Scientist: How does a small helical protein hold a surface that mixes arginines and histidines with exposed valine and leucine? Charged groups need partners or water, while hydrocarbon favors burial. Our target is a helix-turn-helix domain-containing protein from Pseudomonadota.

The target sequence is: MTTNRYNDISTIIAEILGALGYSEGNPPHHITDKQAAIALGVKPSTLAVWRSTGRYNLPYVKVGRLVRYRIRDLAIFLLNHAMTHTS

The starting minibinder is: SEEEEEANATPEETAARKLAVIEYAVSAVISFTEIIGEAIEQEGPGNLAPEDKRQIAAARRQIRRNKRLTRRIRATGDPREIRRIQREAEQ

Folding the sequences together gives this model.
């Protein structure tokens, strides 16, 4: 039986926050593209290509040069792609 | 079913979900406020393109929406309503 999806996402969010050095208080809702790249284990340039091509439909906010990713969207992305990461 | 599980949630589980939704909505307000301020500072006053102004307006709408969700979630103890508000917040 599938576990509660909300709990799985919350666990992944906590892992992302830990990897970025956040440990308490109100966690950030959005993070930079550099931080998102760290969270996903990719280069920032890879995220730029994904934004440009629309590959994976990973949501982001862009105003001028500013780019931000919602941590929850990153967690959903990791959950949906966890089966392809074997090491 | 989800409705049955939501109806059977303990008071502690309901309170935890309510707090999580509040934290999510409050974090969104803070983050969108910071995004607006950073965008204006980085681009410079008067240098915002029409597209950037539309994105800022959208961010301001998200701020208002999340403030409204926070008021609604504080007003209810019903597990089904809490889940409904949670789903709205995640949209």
């Amino acid at each position: 039986m599938t576990t509660n999806r909300y709990n799985d996402i919350s666990t992944i969010i906590a892992e992302i926050l830990g990897a970025l050095g956040y440990s308490e208080g109100n966690p950030p809702h959005h993070i930079t593209d550099k931080q998102a790249a760290i969270a996903l284990g990719v280069k920032p340039s890879t995220l730029a290509v994904w934004r440009s091509t629309g590959r994976y439909n990973l949501p982001y906010v862009k105003v001028g040069r500013l780019v931000r990713y919602r941590i929850r969207d990153l967690a959903i992305f990791l959950l949906n792609h966890a089966m392809t990461h074997t090491s | 079913s989800e409705e049955e599980e939501e109806a059977n949630a303990t008071p502690e589980e309901t309170a935890a979900r309510k707090l999580a939704v509040i934290e999510y909505a409050v974090s969104a307000v803070i983050s969108f406020t910071e995004i607006i301020g950073e965008a204006i500072e980085q681009e410079g006053p008067g240098n915002l393109a029409p597209e950037d102004k539309r994105q800022i307006a959208a961010a301001r709408r998200q701020i208002r929406r999340n403030k409204r969700l926070t008021r609604r979630i504080r007003a209810t103890g019903d597990p089904r309503e809490i889940r409904r508000i949670q789903r709205e917040a995640e949209q």

Colleague: All structures and binding effects here come from predicted complexes and their scores, not from measurement. The binder lays helix 2 across the target's His29 and His30 loop and its neighboring strands. Helix 3 meets target Val63 and Gly64, and helix 4 reaches target Arg72. Each round mutates the best binder so far, the parent.

Scientist: What does I30R, in helix 2, do?

Colleague: Predicted affinity decreases sharply. Binder Ile30 has no consistent target contact, yet with arginine the complex has no reliable pose. The contacts do not explain why.

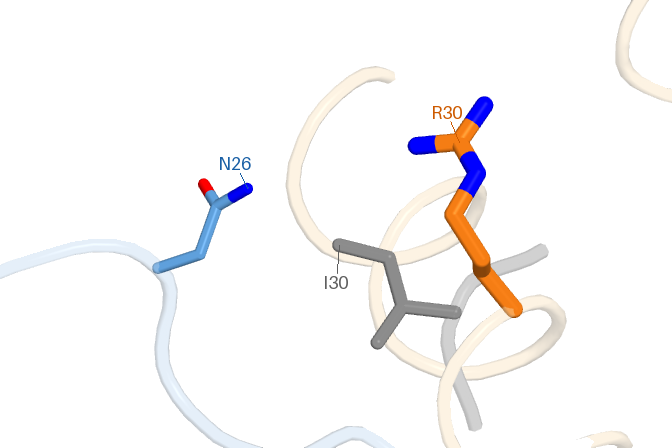
I30R laid onto the parent's pose near target Asn26, with the old side chain gray, the new one orange and target residues blue. In every panel, a dashed line is a polar contact in that particular model; the description keeps to bonds found in a majority of the models.

Scientist: And F32Y, on the same helix?

Colleague: It is far superior by the score and becomes the parent. Binder Phe32 rests on target His30, whereas Tyr32, in a shifted pose, lies against target Val61 and Arg70. Binder Ala20, Gln55 and Glu90 gain contacts with target Tyr6, Lys62 and Arg5, respectively, while binder Ser31 stops packing on target His30. A ring with a hydroxyl may suit this partly polar patch, though the benefit could come from the whole rearrangement.

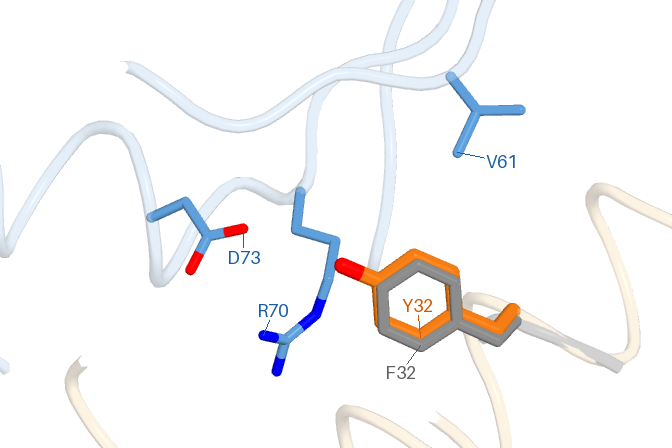
F32Y, with the old binder laid onto the new pose, beside target Val61, Arg70 and Asp73.

Scientist: Further along helix 2, how does A39I fare?

Colleague: It is far inferior by the score. Binder Ala39 sits against target Val63, and isoleucine leaves no dependable docking. The space probably fits a methyl group but not a larger, branched side chain.

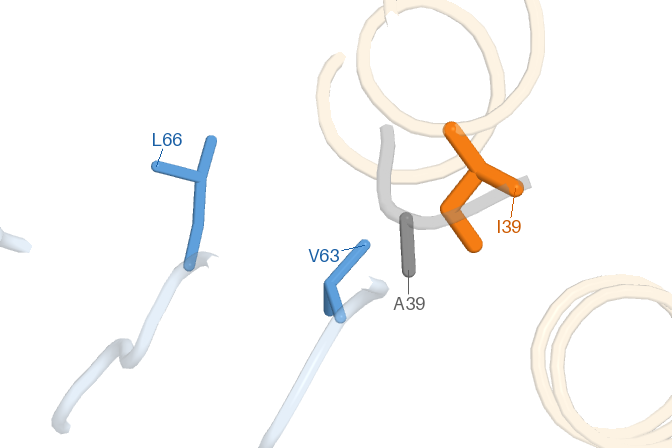
A39I with target Val63 and Leu66.

Scientist: What about removing a charge from that helix with E34L?

Colleague: Predicted affinity decreases greatly. Binder Glu34 hydrogen-bonds to target His30 in this parent. Leucine cannot do that and finds no lasting contact, and binder Glu90 also stops packing against target Arg5. Losing the polar partner is a plausible cause.

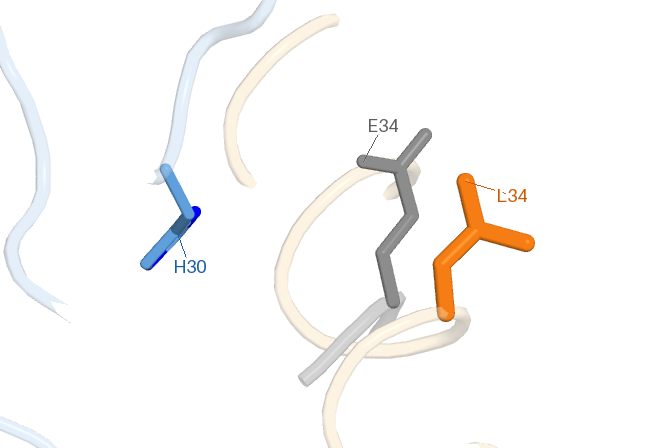
E34L with target His30.

Scientist: Back at binder position 30, what comes of I30M?

Colleague: A large decrease in predicted affinity. Ile30 only grazes target His29, and methionine makes no regular contact. So small a difference hardly accounts for the result.

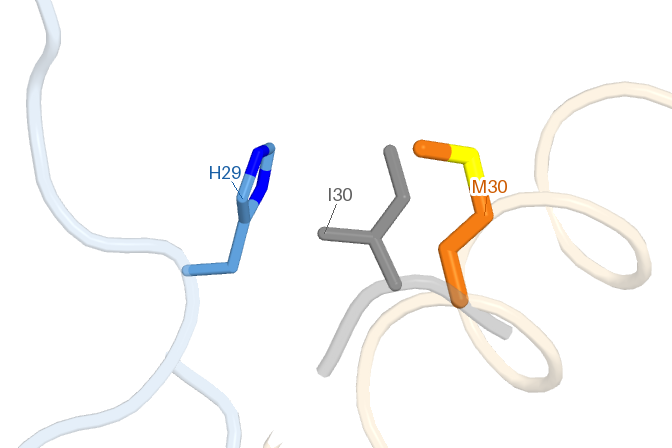
I30M with target His29.

Scientist: And next door, S31Y?

Colleague: By the score, it is far inferior. Binder Ser31 lies against target Arg70, and with tyrosine the binder cannot be placed with confidence. The ring is probably too bulky for this close approach.

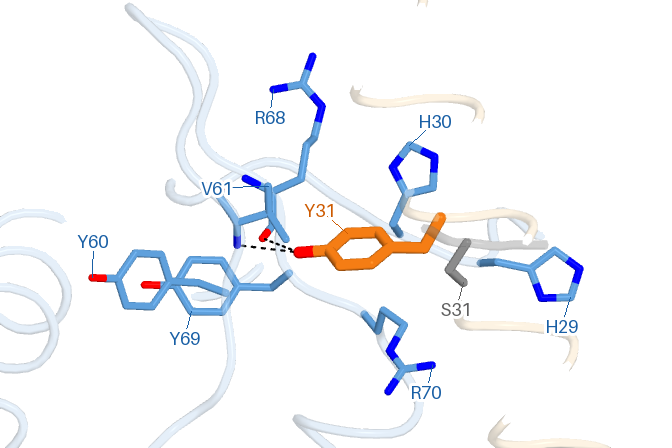
S31Y among target residues including His29, His30, Val61, Arg68 and Arg70.

Scientist: What happens with A20L, earlier in helix 2?

Colleague: Predicted affinity is essentially unchanged, so the parent keeps alanine. Both side chains touch target Tyr6, suggesting room for extra hydrocarbon but little reward for it.

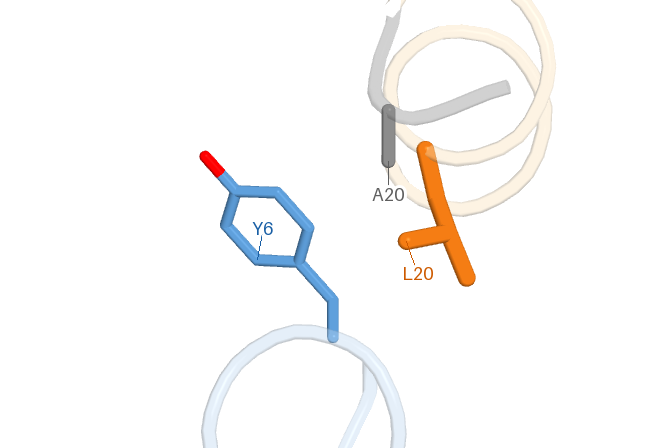
A20L with target Tyr6.

Scientist: How about E90H, in helix 4?

Colleague: That mutation is inferior by the score. Binder Glu90 packs against target Arg5 and Ile76 and forms a salt bridge with that arginine. Histidine keeps target Ile76 and adds Tyr6, but this packing apparently cannot replace the charge pair.

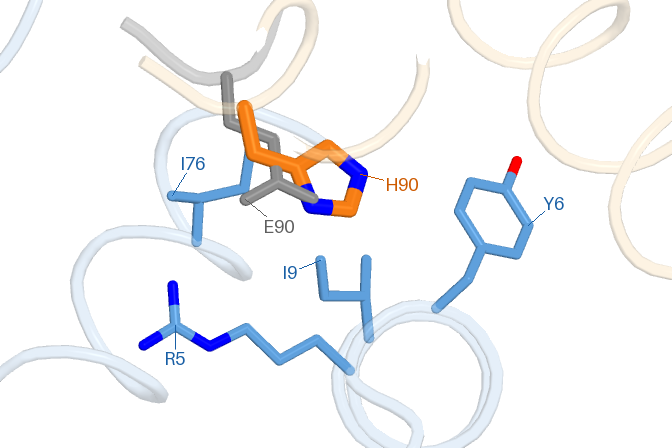
E90H with target Arg5, Tyr6, Ile9 and Ile76.

Scientist: What does E38F do in helix 2?

Colleague: Predicted affinity decreases steeply. Binder Glu38 leans on target Leu66 and forms a salt bridge with target Arg68, while phenylalanine yields no trustworthy pose. Despite the nearby leucine, this position seems to need the carboxylate, although the ring's bulk may also hurt.

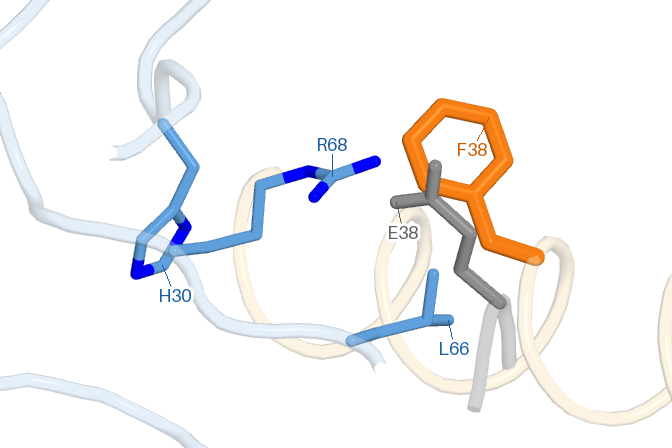
E38F with target His30, Leu66 and Arg68.

Scientist: And A28Y, on that helix too?

Colleague: It is far inferior by the score. Binder Ala28 just brushes target Arg70, and tyrosine leaves the docking uncertain. A light contact need not mean spare room, and the ring probably obstructs the helix's approach.

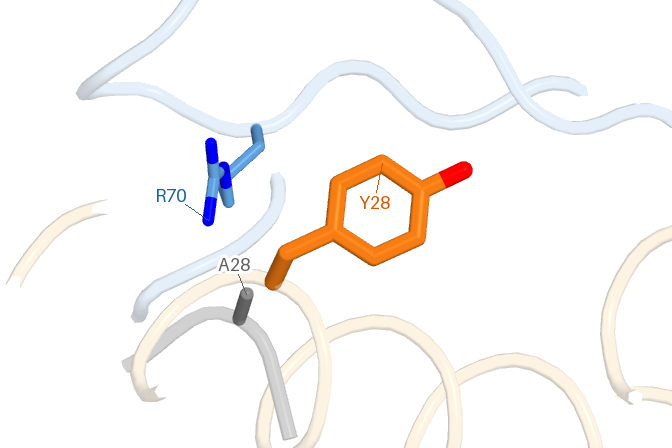
A28Y with target Arg70.

Scientist: Moving to helix 3, what about D52T?

Colleague: Predicted affinity increases, making F32Y/D52T the parent. Binder Asp52 touches target Val63 and hydrogen-bonds to the backbone of target Gly64, whereas threonine simply rests against that glycine. Binder Tyr24 gains a backbone hydrogen bond with target Arg70, and binder Ser31 and Ile35 gain packing on target His30 and Val63, respectively. Binder Tyr32 loses its packing on target Arg70, as does binder Glu90 on target Arg5. A neutral side chain may be cheaper to bury here, letting helix 2 settle differently.

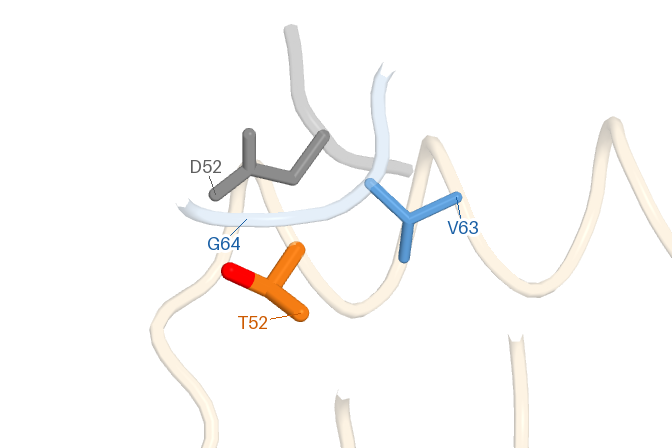
D52T with target Val63 and Gly64.

Scientist: What does I30R do on this parent?

Colleague: It is superior by the score, and I30R/F32Y/D52T is carried forward. Binder Ile30 contacts target His29, while Arg30 only skims target Asn26. The pose shifts, bringing binder Tyr24 and Ala28 against target His29 and giving binder Ser31 a hydrogen bond to target His30. Binder Ala20 leaves target Tyr6, binder Glu23 loses a salt bridge with target Arg72, and binder Tyr24 loses its backbone bond with target Arg70. The gain seems to come from repositioning. Since this mutation harms the starting design, its effect evidently depends on the surrounding sequence.

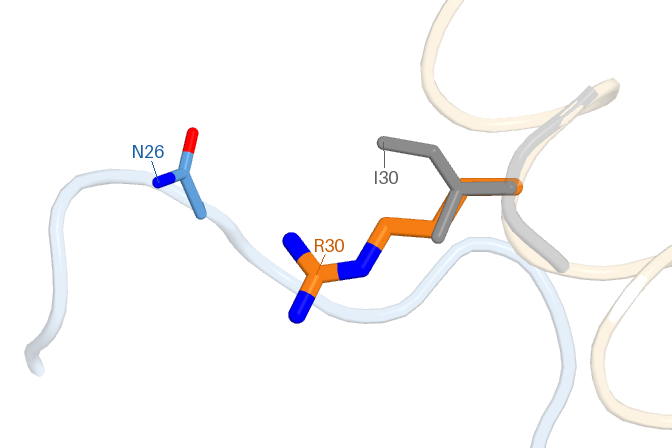
I30R, with the old binder laid onto the new pose, near target Asn26.

Scientist: A helical turn earlier, how does S27A compare?

Colleague: It is about level by the score, and serine stays. Binder Ser27 hydrogen-bonds to target His29, which alanine scarcely reaches. That bond appears to add little, perhaps because water is an equally good partner.

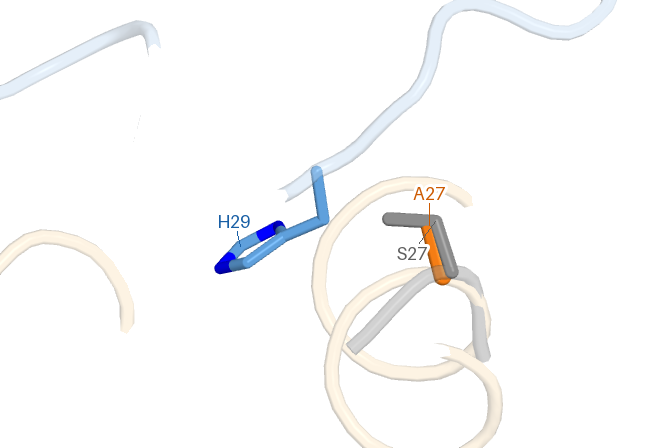
S27A with target His29.

Scientist: And A28L beside it?

Colleague: Predicted affinity decreases by a wide margin. Leucine contacts target His29 as alanine does, but binder Ser27 loses its hydrogen bond to that histidine. S27A suggests the bond is dispensable, so crowding is the likelier cause, consistent with A28Y.

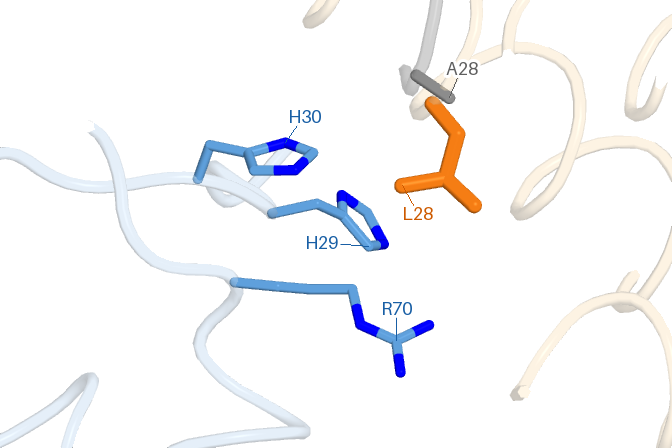
A28L with target His29, His30 and Arg70.

Scientist: How does S31Y fare on the current parent?

Colleague: It is again far inferior by the score. Serine's hydrogen bond to target His30 gives way to tyrosine packing against target His30, Val61 and Arg68. Binder Ala28 comes off target His29, binder Ser27 trades its hydrogen bond there for packing, and binder Ile35 loses target His30 while gaining Leu66. The ring seems to make its contacts by displacing its neighbors.

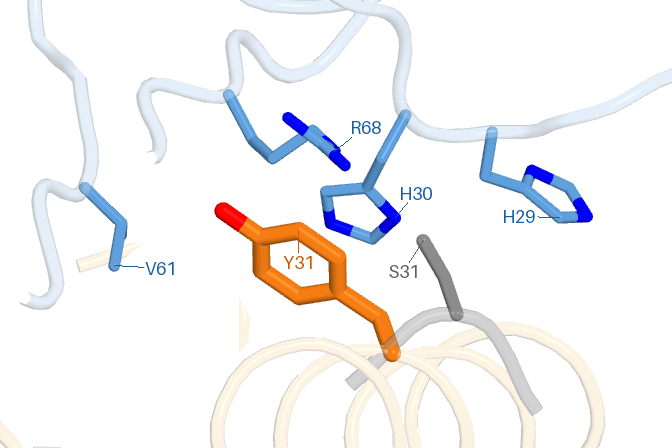
S31Y with target His29, His30, Val61 and Arg68.

Scientist: What follows from Q55W, in helix 3?

Colleague: A large decrease in predicted affinity. Binder Gln55 lies along target Lys62 and Val63 and hydrogen-bonds to the target's Gly64 backbone. Tryptophan touches target Val61 and Val63 without that bond, while binder Tyr32, Ile35 and Ala39 lose contacts with those valines. It probably competes with helix 2 for the patch, and new hydrogen bonds from binder Arg30 and Ser31 to the target loop do not compensate.

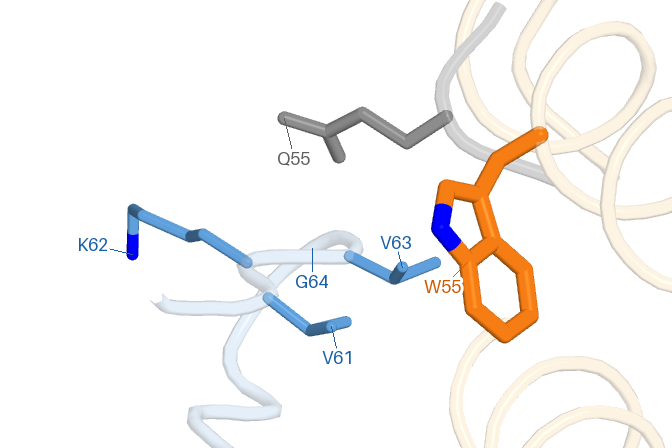
Q55W with target Val61, Lys62, Val63 and Gly64.

Scientist: And T52N, on the same helix?

Colleague: It is inferior by the score, so threonine stays. In place of threonine's packing on target Gly64, asparagine bonds to that backbone and touches target Val63, much as aspartate does. Binder Ser31 and Ile56 gain contacts, but binder Tyr32, Ile35 and Ala39 lose target Val61, Val63 and Leu66, respectively. Asparagine is neutral too, so threonine's advantage probably involves shape and not just charge.

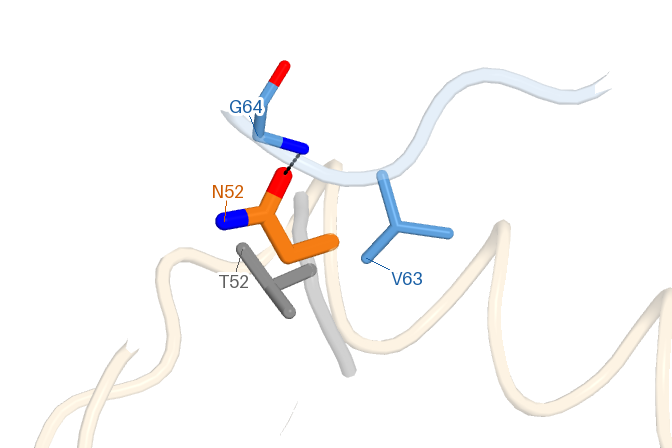
T52N with target Val63 and Gly64.

Scientist: Which design is best overall?

Colleague: I30R/F32Y/D52T, which is far superior to the start by the score and has a confidently predicted interface.

Its sequence is: SEEEEEANATPEETAARKLAVIEYAVSAVRSYTEIIGEAIEQEGPGNLAPETKRQIAAARRQIRRNKRLTRRIRATGDPREIRRIQREAEQ

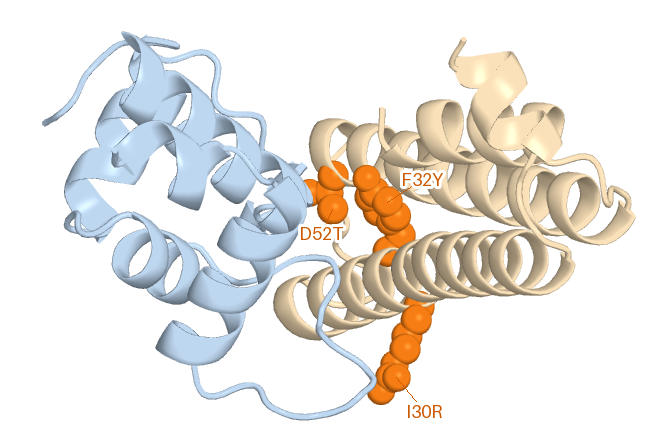
The whole final complex, with the target pale blue, the binder pale orange and the I30R/F32Y/D52T side chains as orange spheres.

Scientist: So what does this target want from a binder?

Colleague: The predictions favor a closely fitting helix 2, with binder Tyr24 and Ala28 on target His29, and binder Tyr32, Ile35 and Ala39 covering target His30, Val61, Val63 and Leu66. They favor small side chains at binder positions 28, 31 and 39, and glutamates at 38 and 90 facing target arginines. On helix 3, they prefer compact Thr52 and hydrogen-bonding Gln55 beside target Gly64. Binder Arg30 helps only in the F32Y/D52T background among those tried. They disfavor bulk at the tight positions, leucine in place of binder Glu34, and large rings that gain contacts at their neighbors' expense.